Biochemist: A leucine at the start of one helix lies amid several hydrophobic side chains from our nanobody. That helix belongs to the target, a MarR family transcriptional regulator from Natronomonas.

The target sequence: MSTDDPVELGVQLLARLEHAELSLPELIDRIETVSTHPETTRAILEEAERRGHISRDGETVKPVSGQFLSFESEVVTRGGEFECRRCGASISTGYFMKLEAGEHGPFGSSCIRKVTGRE

The starting nanobody: QVQLQESGGGLVQPGGSLRLSCAASGSISSIYYAGWYRQAPGKQREPVAISLFDSFIFYAEPVKGRFTISRDNAQNKVYLQMNSLKPEDTAVYYCWLGAGGFSDASWGQGTQVTVSS

Structural biologist: That's target Leu24, numbering each chain sequentially, with no antibody scheme. Every structure and binding change here is predicted rather than measured. We compare each mutant with the working design, the best so far.

Biochemist: Nanobody Phe53, in CDR2, rests against target Pro38, Thr41, Arg42 and Leu45. How does F53G look for binding?

Structural biologist: Very poor; predicted binding deteriorates sharply. No reliable pose emerges. Glycine has no side chain, so it probably leaves that helix face uncovered and loosens the loop.

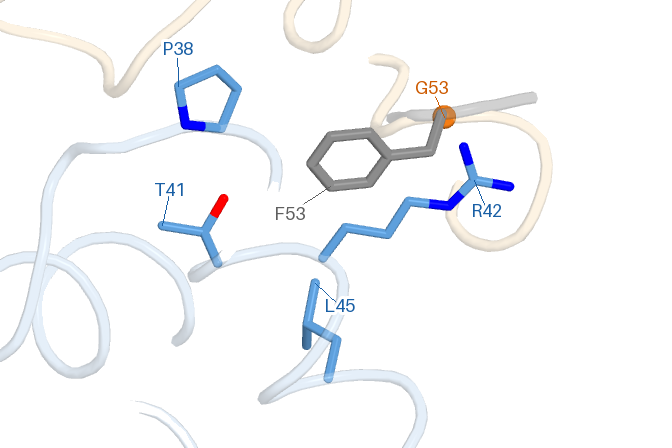
F53G beside target Pro38, Thr41, Arg42 and Leu45, with the old side chain gray, the new orange and the target blue. In every panel, a dashed line is a polar contact in that particular model; the description keeps to bonds found in a majority of the models.

Biochemist: F53S/F56Y also changes nanobody Phe56, which touches target Leu24, Leu45 and Arg56. True or false: it strengthens binding.

Structural biologist: False; predicted binding weakens. The placement is uncertain. Serine may be too small to replace the ring, though the swaps aren't separated.

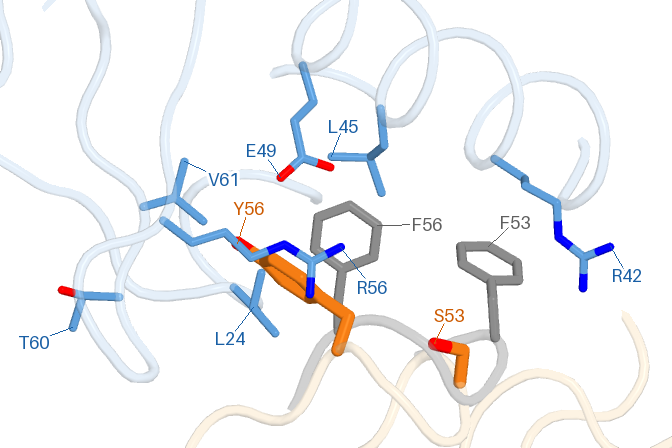
F53S/F56Y laid onto the earlier pose, near target Leu24, Arg42, Leu45 and Arg56.

Biochemist: F53E/F56N replaces the same two rings, which share target Leu45. Rank it against the working design.

Structural biologist: The working design is predicted to bind more strongly. The mutant finds no convincing pose. Glutamate and asparagine might suit the target's arginines, but presumably cover its leucines poorly.

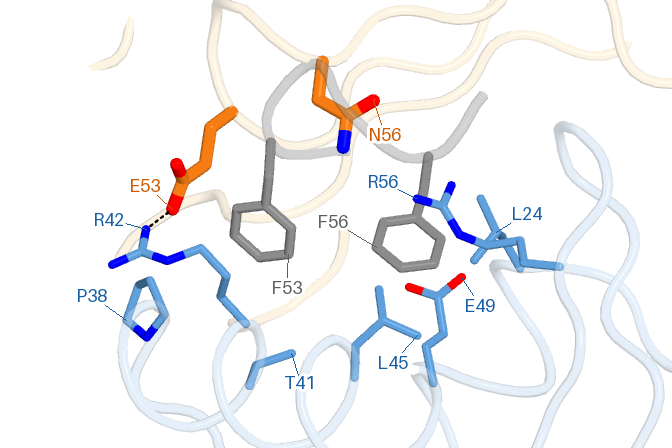
F53E/F56N near target Leu24, Arg42, Leu45 and Arg56.

Biochemist: Nanobody Phe58 leans on target Leu24 and Pro25. Describe the consequence of F58Q.

Structural biologist: Improvement, as predicted. Gln58 packs against target Ser23 and Leu24 and hydrogen-bonds to Leu24's backbone, while nanobody Ile50 gains contact with that leucine. Backbone groups at a helix's start often lack partners, which may explain why an amide suits it. F58Q joins the working design.

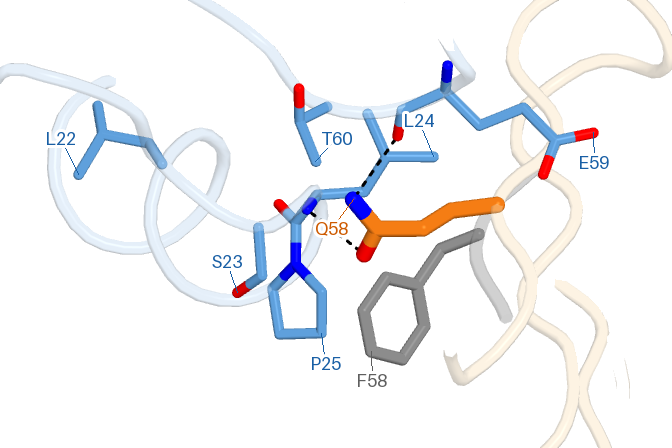
F58Q beside target Ser23, Leu24 and Pro25.

Biochemist: Nanobody Tyr33, in CDR1, touches target Pro38, and our Phe56 now reaches target Glu49 too. Does Y33V/F56A damage binding?

Structural biologist: It does; modelled binding suffers. The nanobody sits differently, with Val33 grazing target Leu24 and Ile28, and Ala56 making no lasting contact. Shrinking both rings probably removes surface that steadies the original arrangement.

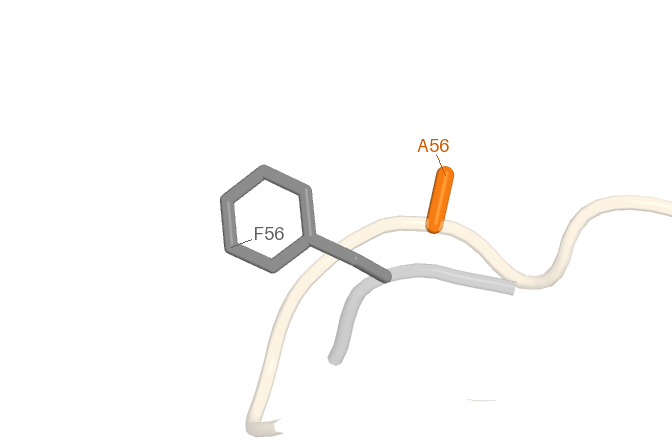
F56A, with the old binder laid onto the new pose and no target residue close enough to draw.

Biochemist: F53D/Q58Y replaces our ring against target Pro38 and Leu45, and our amide bonded to target Leu24. Which way does binding move?

Structural biologist: Downward, in the prediction. The pose shifts, and Asp53 forms a salt bridge with target Arg56. Tyr58 touches target Ser23, Leu24 and Pro25 without the backbone bond, and nanobody Tyr32 loses target Pro38 and Glu39. The salt bridge and some new packing apparently don't repay those losses.

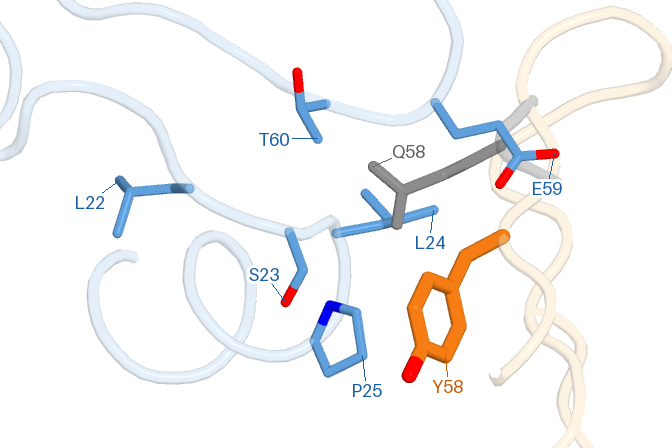
Q58Y near target Ser23, Leu24 and Pro25.

Biochemist: Nanobody Tyr33 meets target Pro38, and our Ile50 covers target Leu24 and Pro25. How does Y33S/I50K look?

Structural biologist: Bad; computed binding falls steeply. There's no trustworthy pose. Burying lysine against a nonpolar patch could be costly, but losing the tyrosine may matter too.

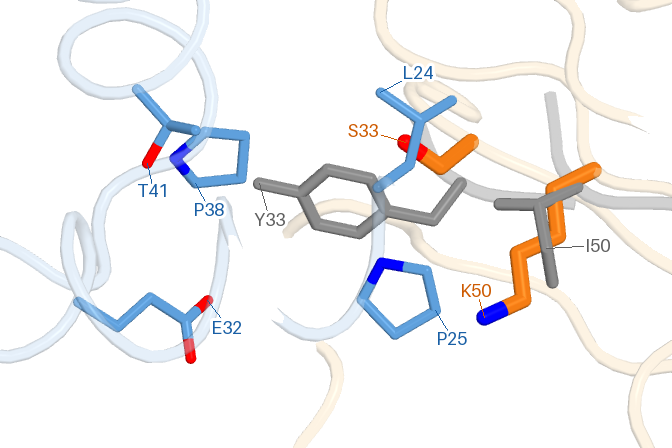
Y33S/I50K laid onto the earlier pose, near target Leu24, Pro25 and Pro38.

Biochemist: Nanobody Phe102, in CDR3, contacts target Pro25 and Ile28, and its backbone bonds to target Glu32. Our Gln58 holds target Leu24. True or false: Q58F/F102V strengthens binding.

Structural biologist: False; predicted binding is far weaker, with no settled pose. Restoring Phe58 gives up the favored amide, but the starting design docks with that ring, so valine probably contributes.

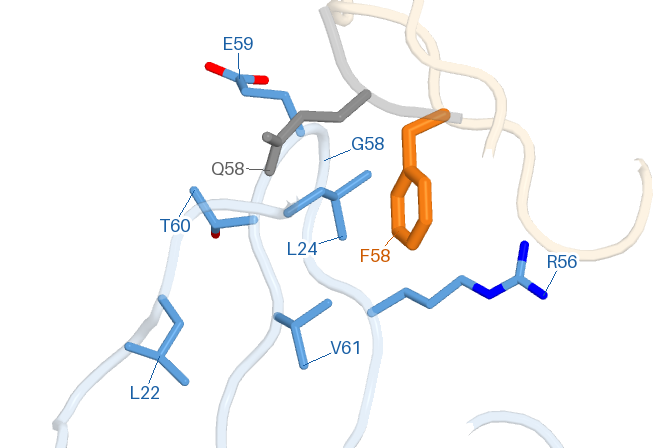
Q58F near target Leu22, Leu24 and Glu59.

Biochemist: F56M/F102L changes our rings against target Leu45 and Ile28, respectively. Which binds more strongly, mutant or working design?

Structural biologist: The working design, by a wide predicted margin. The mutant can't be placed reliably, so contacts offer no explanation. Staying hydrophobic seems insufficient for this pair.

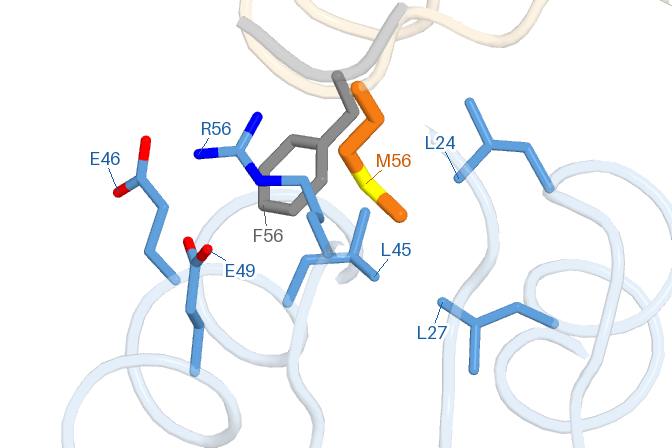
F56M laid onto the earlier pose, near target Leu24, Leu45, Glu49 and Arg56.

Biochemist: Y33E/Q58P alters our contacts with target Pro38 and with target Ser23 and Leu24. One word?

Structural biologist: Decline, and a large predicted one. No dependable pose appears. Proline can't supply glutamine's hydrogen bond and may distort the nanobody's backbone, while glutamate brings charge toward an already acidic site. Either could be responsible.

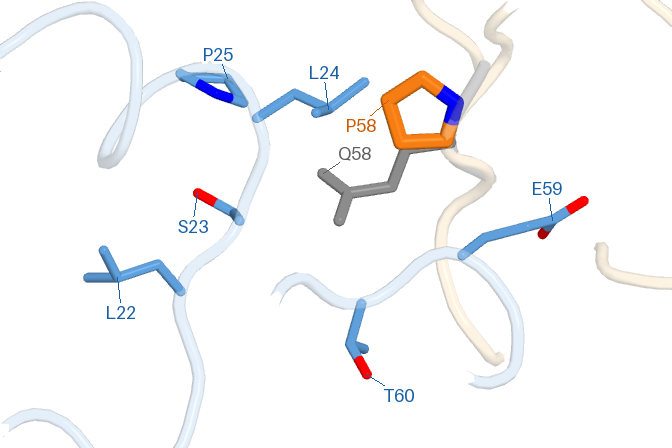
Q58P laid onto the earlier pose, beside target Ser23, Leu24 and Pro25.

Biochemist: Nanobody Gly101 only brushes target Glu32, Thr36 and Pro38, while our Phe53 spans target Pro38 to Leu45. Does F53Y/G101Q hurt binding?

Structural biologist: It does; expected binding suffers badly. The docking is unresolved. Either the added hydroxyl or the long glutamine might crowd the interface.

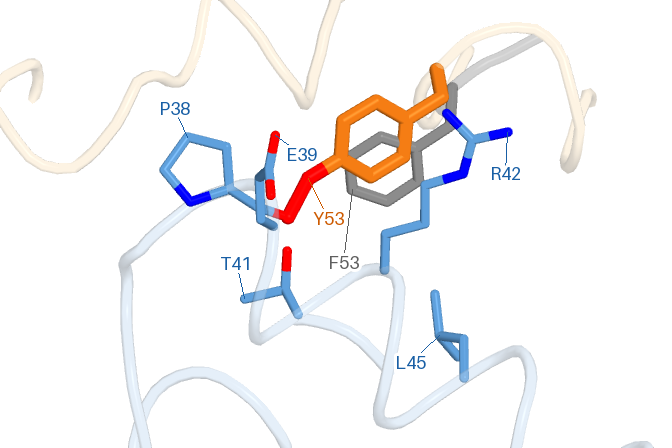
F53Y beside target Pro38, Thr41, Arg42 and Leu45.

Biochemist: F102K alone replaces our ring on target Pro25 and Ile28. In what direction does binding go?

Structural biologist: Far downward, by prediction, and without a credible pose. Although target Glu32 is nearby, the old side chain faces nonpolar residues, where lysine's charge is probably unwelcome.

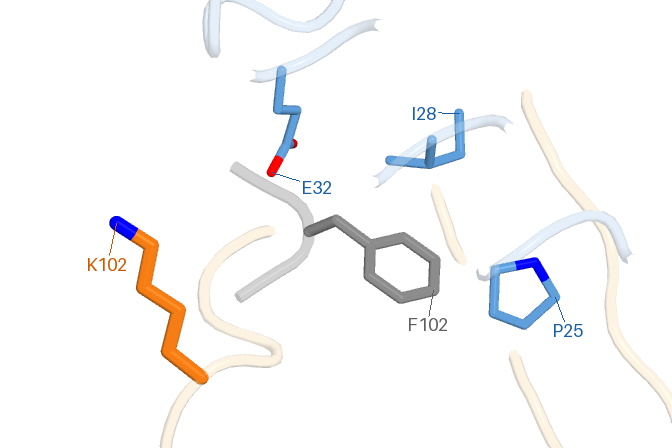
F102K laid onto the earlier pose, near target Pro25, Ile28 and Glu32.

Biochemist: Our Phe56 touches target Leu24, Leu45, Glu49 and Arg56, and our Gly101 skims target Thr36 and its neighbors. How does F56Y/G101S look?

Structural biologist: Promising; predicted binding improves. Tyr56 keeps the ring's packing, reaches target Val61 and hydrogen-bonds to target Glu49. Ser101 settles against target Thr36, and nanobody Ser103 gains hydrogen bonds to target Glu32. Either swap may help, and both enter the working design. The earlier F53S/F56Y loss now points more toward Ser53.

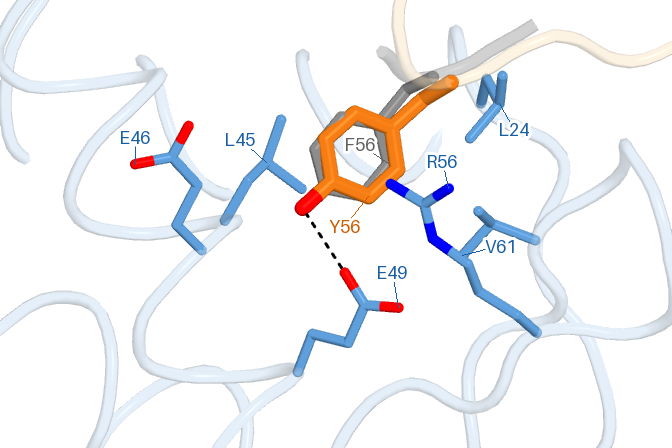
F56Y among target Leu24, Leu45, Glu49, Arg56 and Val61.

Biochemist: Our Phe102 still covers target Pro25 and Ile28, and both it and our Ser103 bond to target Glu32. True or false: F102A/S103R strengthens binding.

Structural biologist: True, predicted binding improves. Ala102 gives up target Pro25 but keeps Ile28 and the backbone bond to Glu32. Arg103 forms a salt bridge with target Glu32, packs against it and Thr36, and bonds to the target backbone at Glu32 and Arg85. That network may compensate for the missing ring, though neither swap is isolated. Both carry forward.

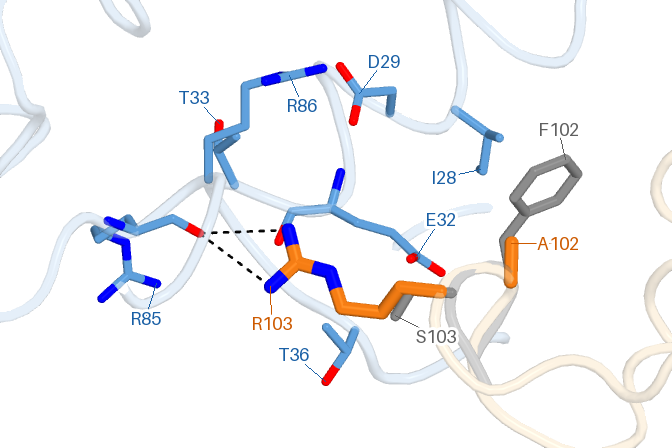
F102A/S103R near target Ile28, Glu32, Thr36 and Arg85.

Biochemist: Our Phe53 and Tyr56 flank target Leu45, the tyrosine also bonding to target Glu49. Rank F53L/Y56I against the working design.

Structural biologist: The working design is predicted to be much stronger. Leu53 keeps target Pro38, Thr41 and Arg42, gaining a backbone bond to the last, but misses Leu45. Ile56 touches only that leucine, and nanobody Ser55 loses its bond to target Arg56. These smaller side chains probably can't span what the rings cover.

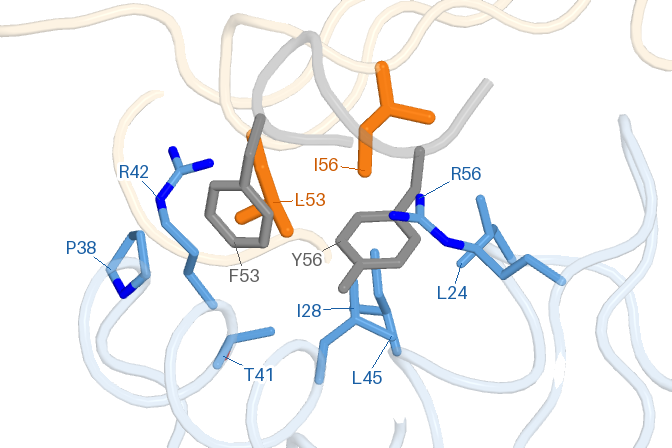
F53L/Y56I near target Leu24, Pro38, Arg42, Leu45 and Arg56.

Biochemist: Nanobody Leu52 touches target Leu24, and our Tyr59 lies against target Glu59. A verdict on L52H/Y59N?

Structural biologist: Decline; the predicted drop is large. No clear pose remains. Histidine may be too polar beside the leucine, and asparagine offers less surface than tyrosine, but their effects can't be separated.

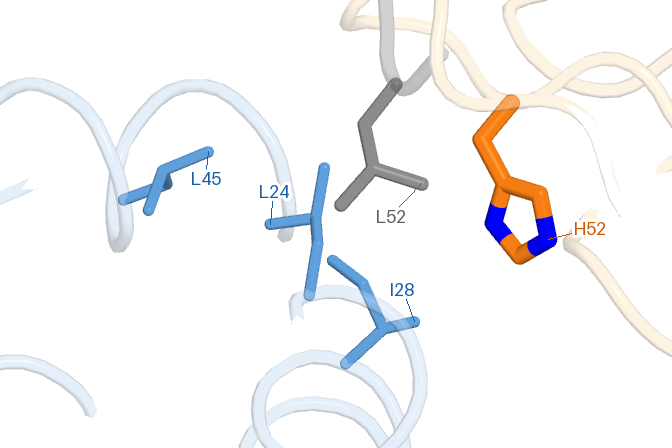
L52H near target Leu24, Ile28 and Leu45.

Biochemist: Which design comes out best overall?

Structural biologist: The one carrying F56Y/F58Q/G101S/F102A/S103R. It's predicted to bind far better than the start, with moderate confidence in its interface.

Its sequence: QVQLQESGGGLVQPGGSLRLSCAASGSISSIYYAGWYRQAPGKQREPVAISLFDSYIQYAEPVKGRFTISRDNAQNKVYLQMNSLKPEDTAVYYCWLGAGSARDASWGQGTQVTVSS

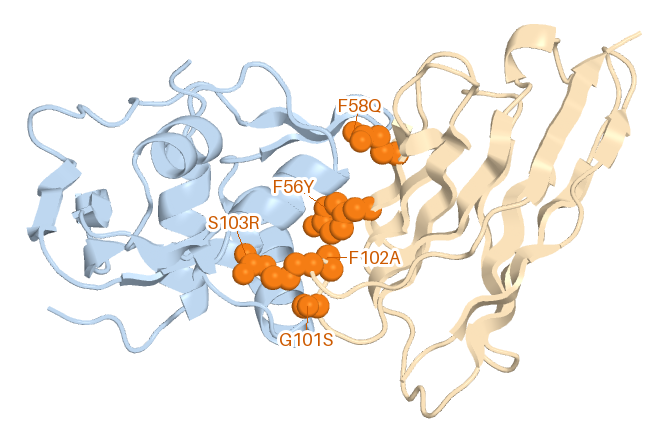
The final complex, with the target pale blue, the nanobody pale orange and the changed side chains as orange spheres.

Biochemist: So what does this target want from a binder?

Structural biologist: The predictions favor a hydrophobic center with polar partners around it. In CDR2, keep Phe53 across target Pro38, Thr41, Arg42 and Leu45, and an aromatic at our position 56, where tyrosine can bond to target Glu49. Nanobody Ile50 and Leu52 cover target Leu24, and our Gln58 meets its backbone. In CDR1, our Tyr32 and Tyr33 touch target Pro38 and Ile28.

In CDR3, they favor small Ser101 and Ala102 together with Arg103, whose charge complements target Glu32. They argue against stripping the rings at our positions 53 and 56, losing the amide at 58, or placing lysine against the target's nonpolar patch around Pro25. Most of this comes from paired swaps; only Phe53 over glycine, Gln58 over phenylalanine and Phe102 over lysine rest on single changes.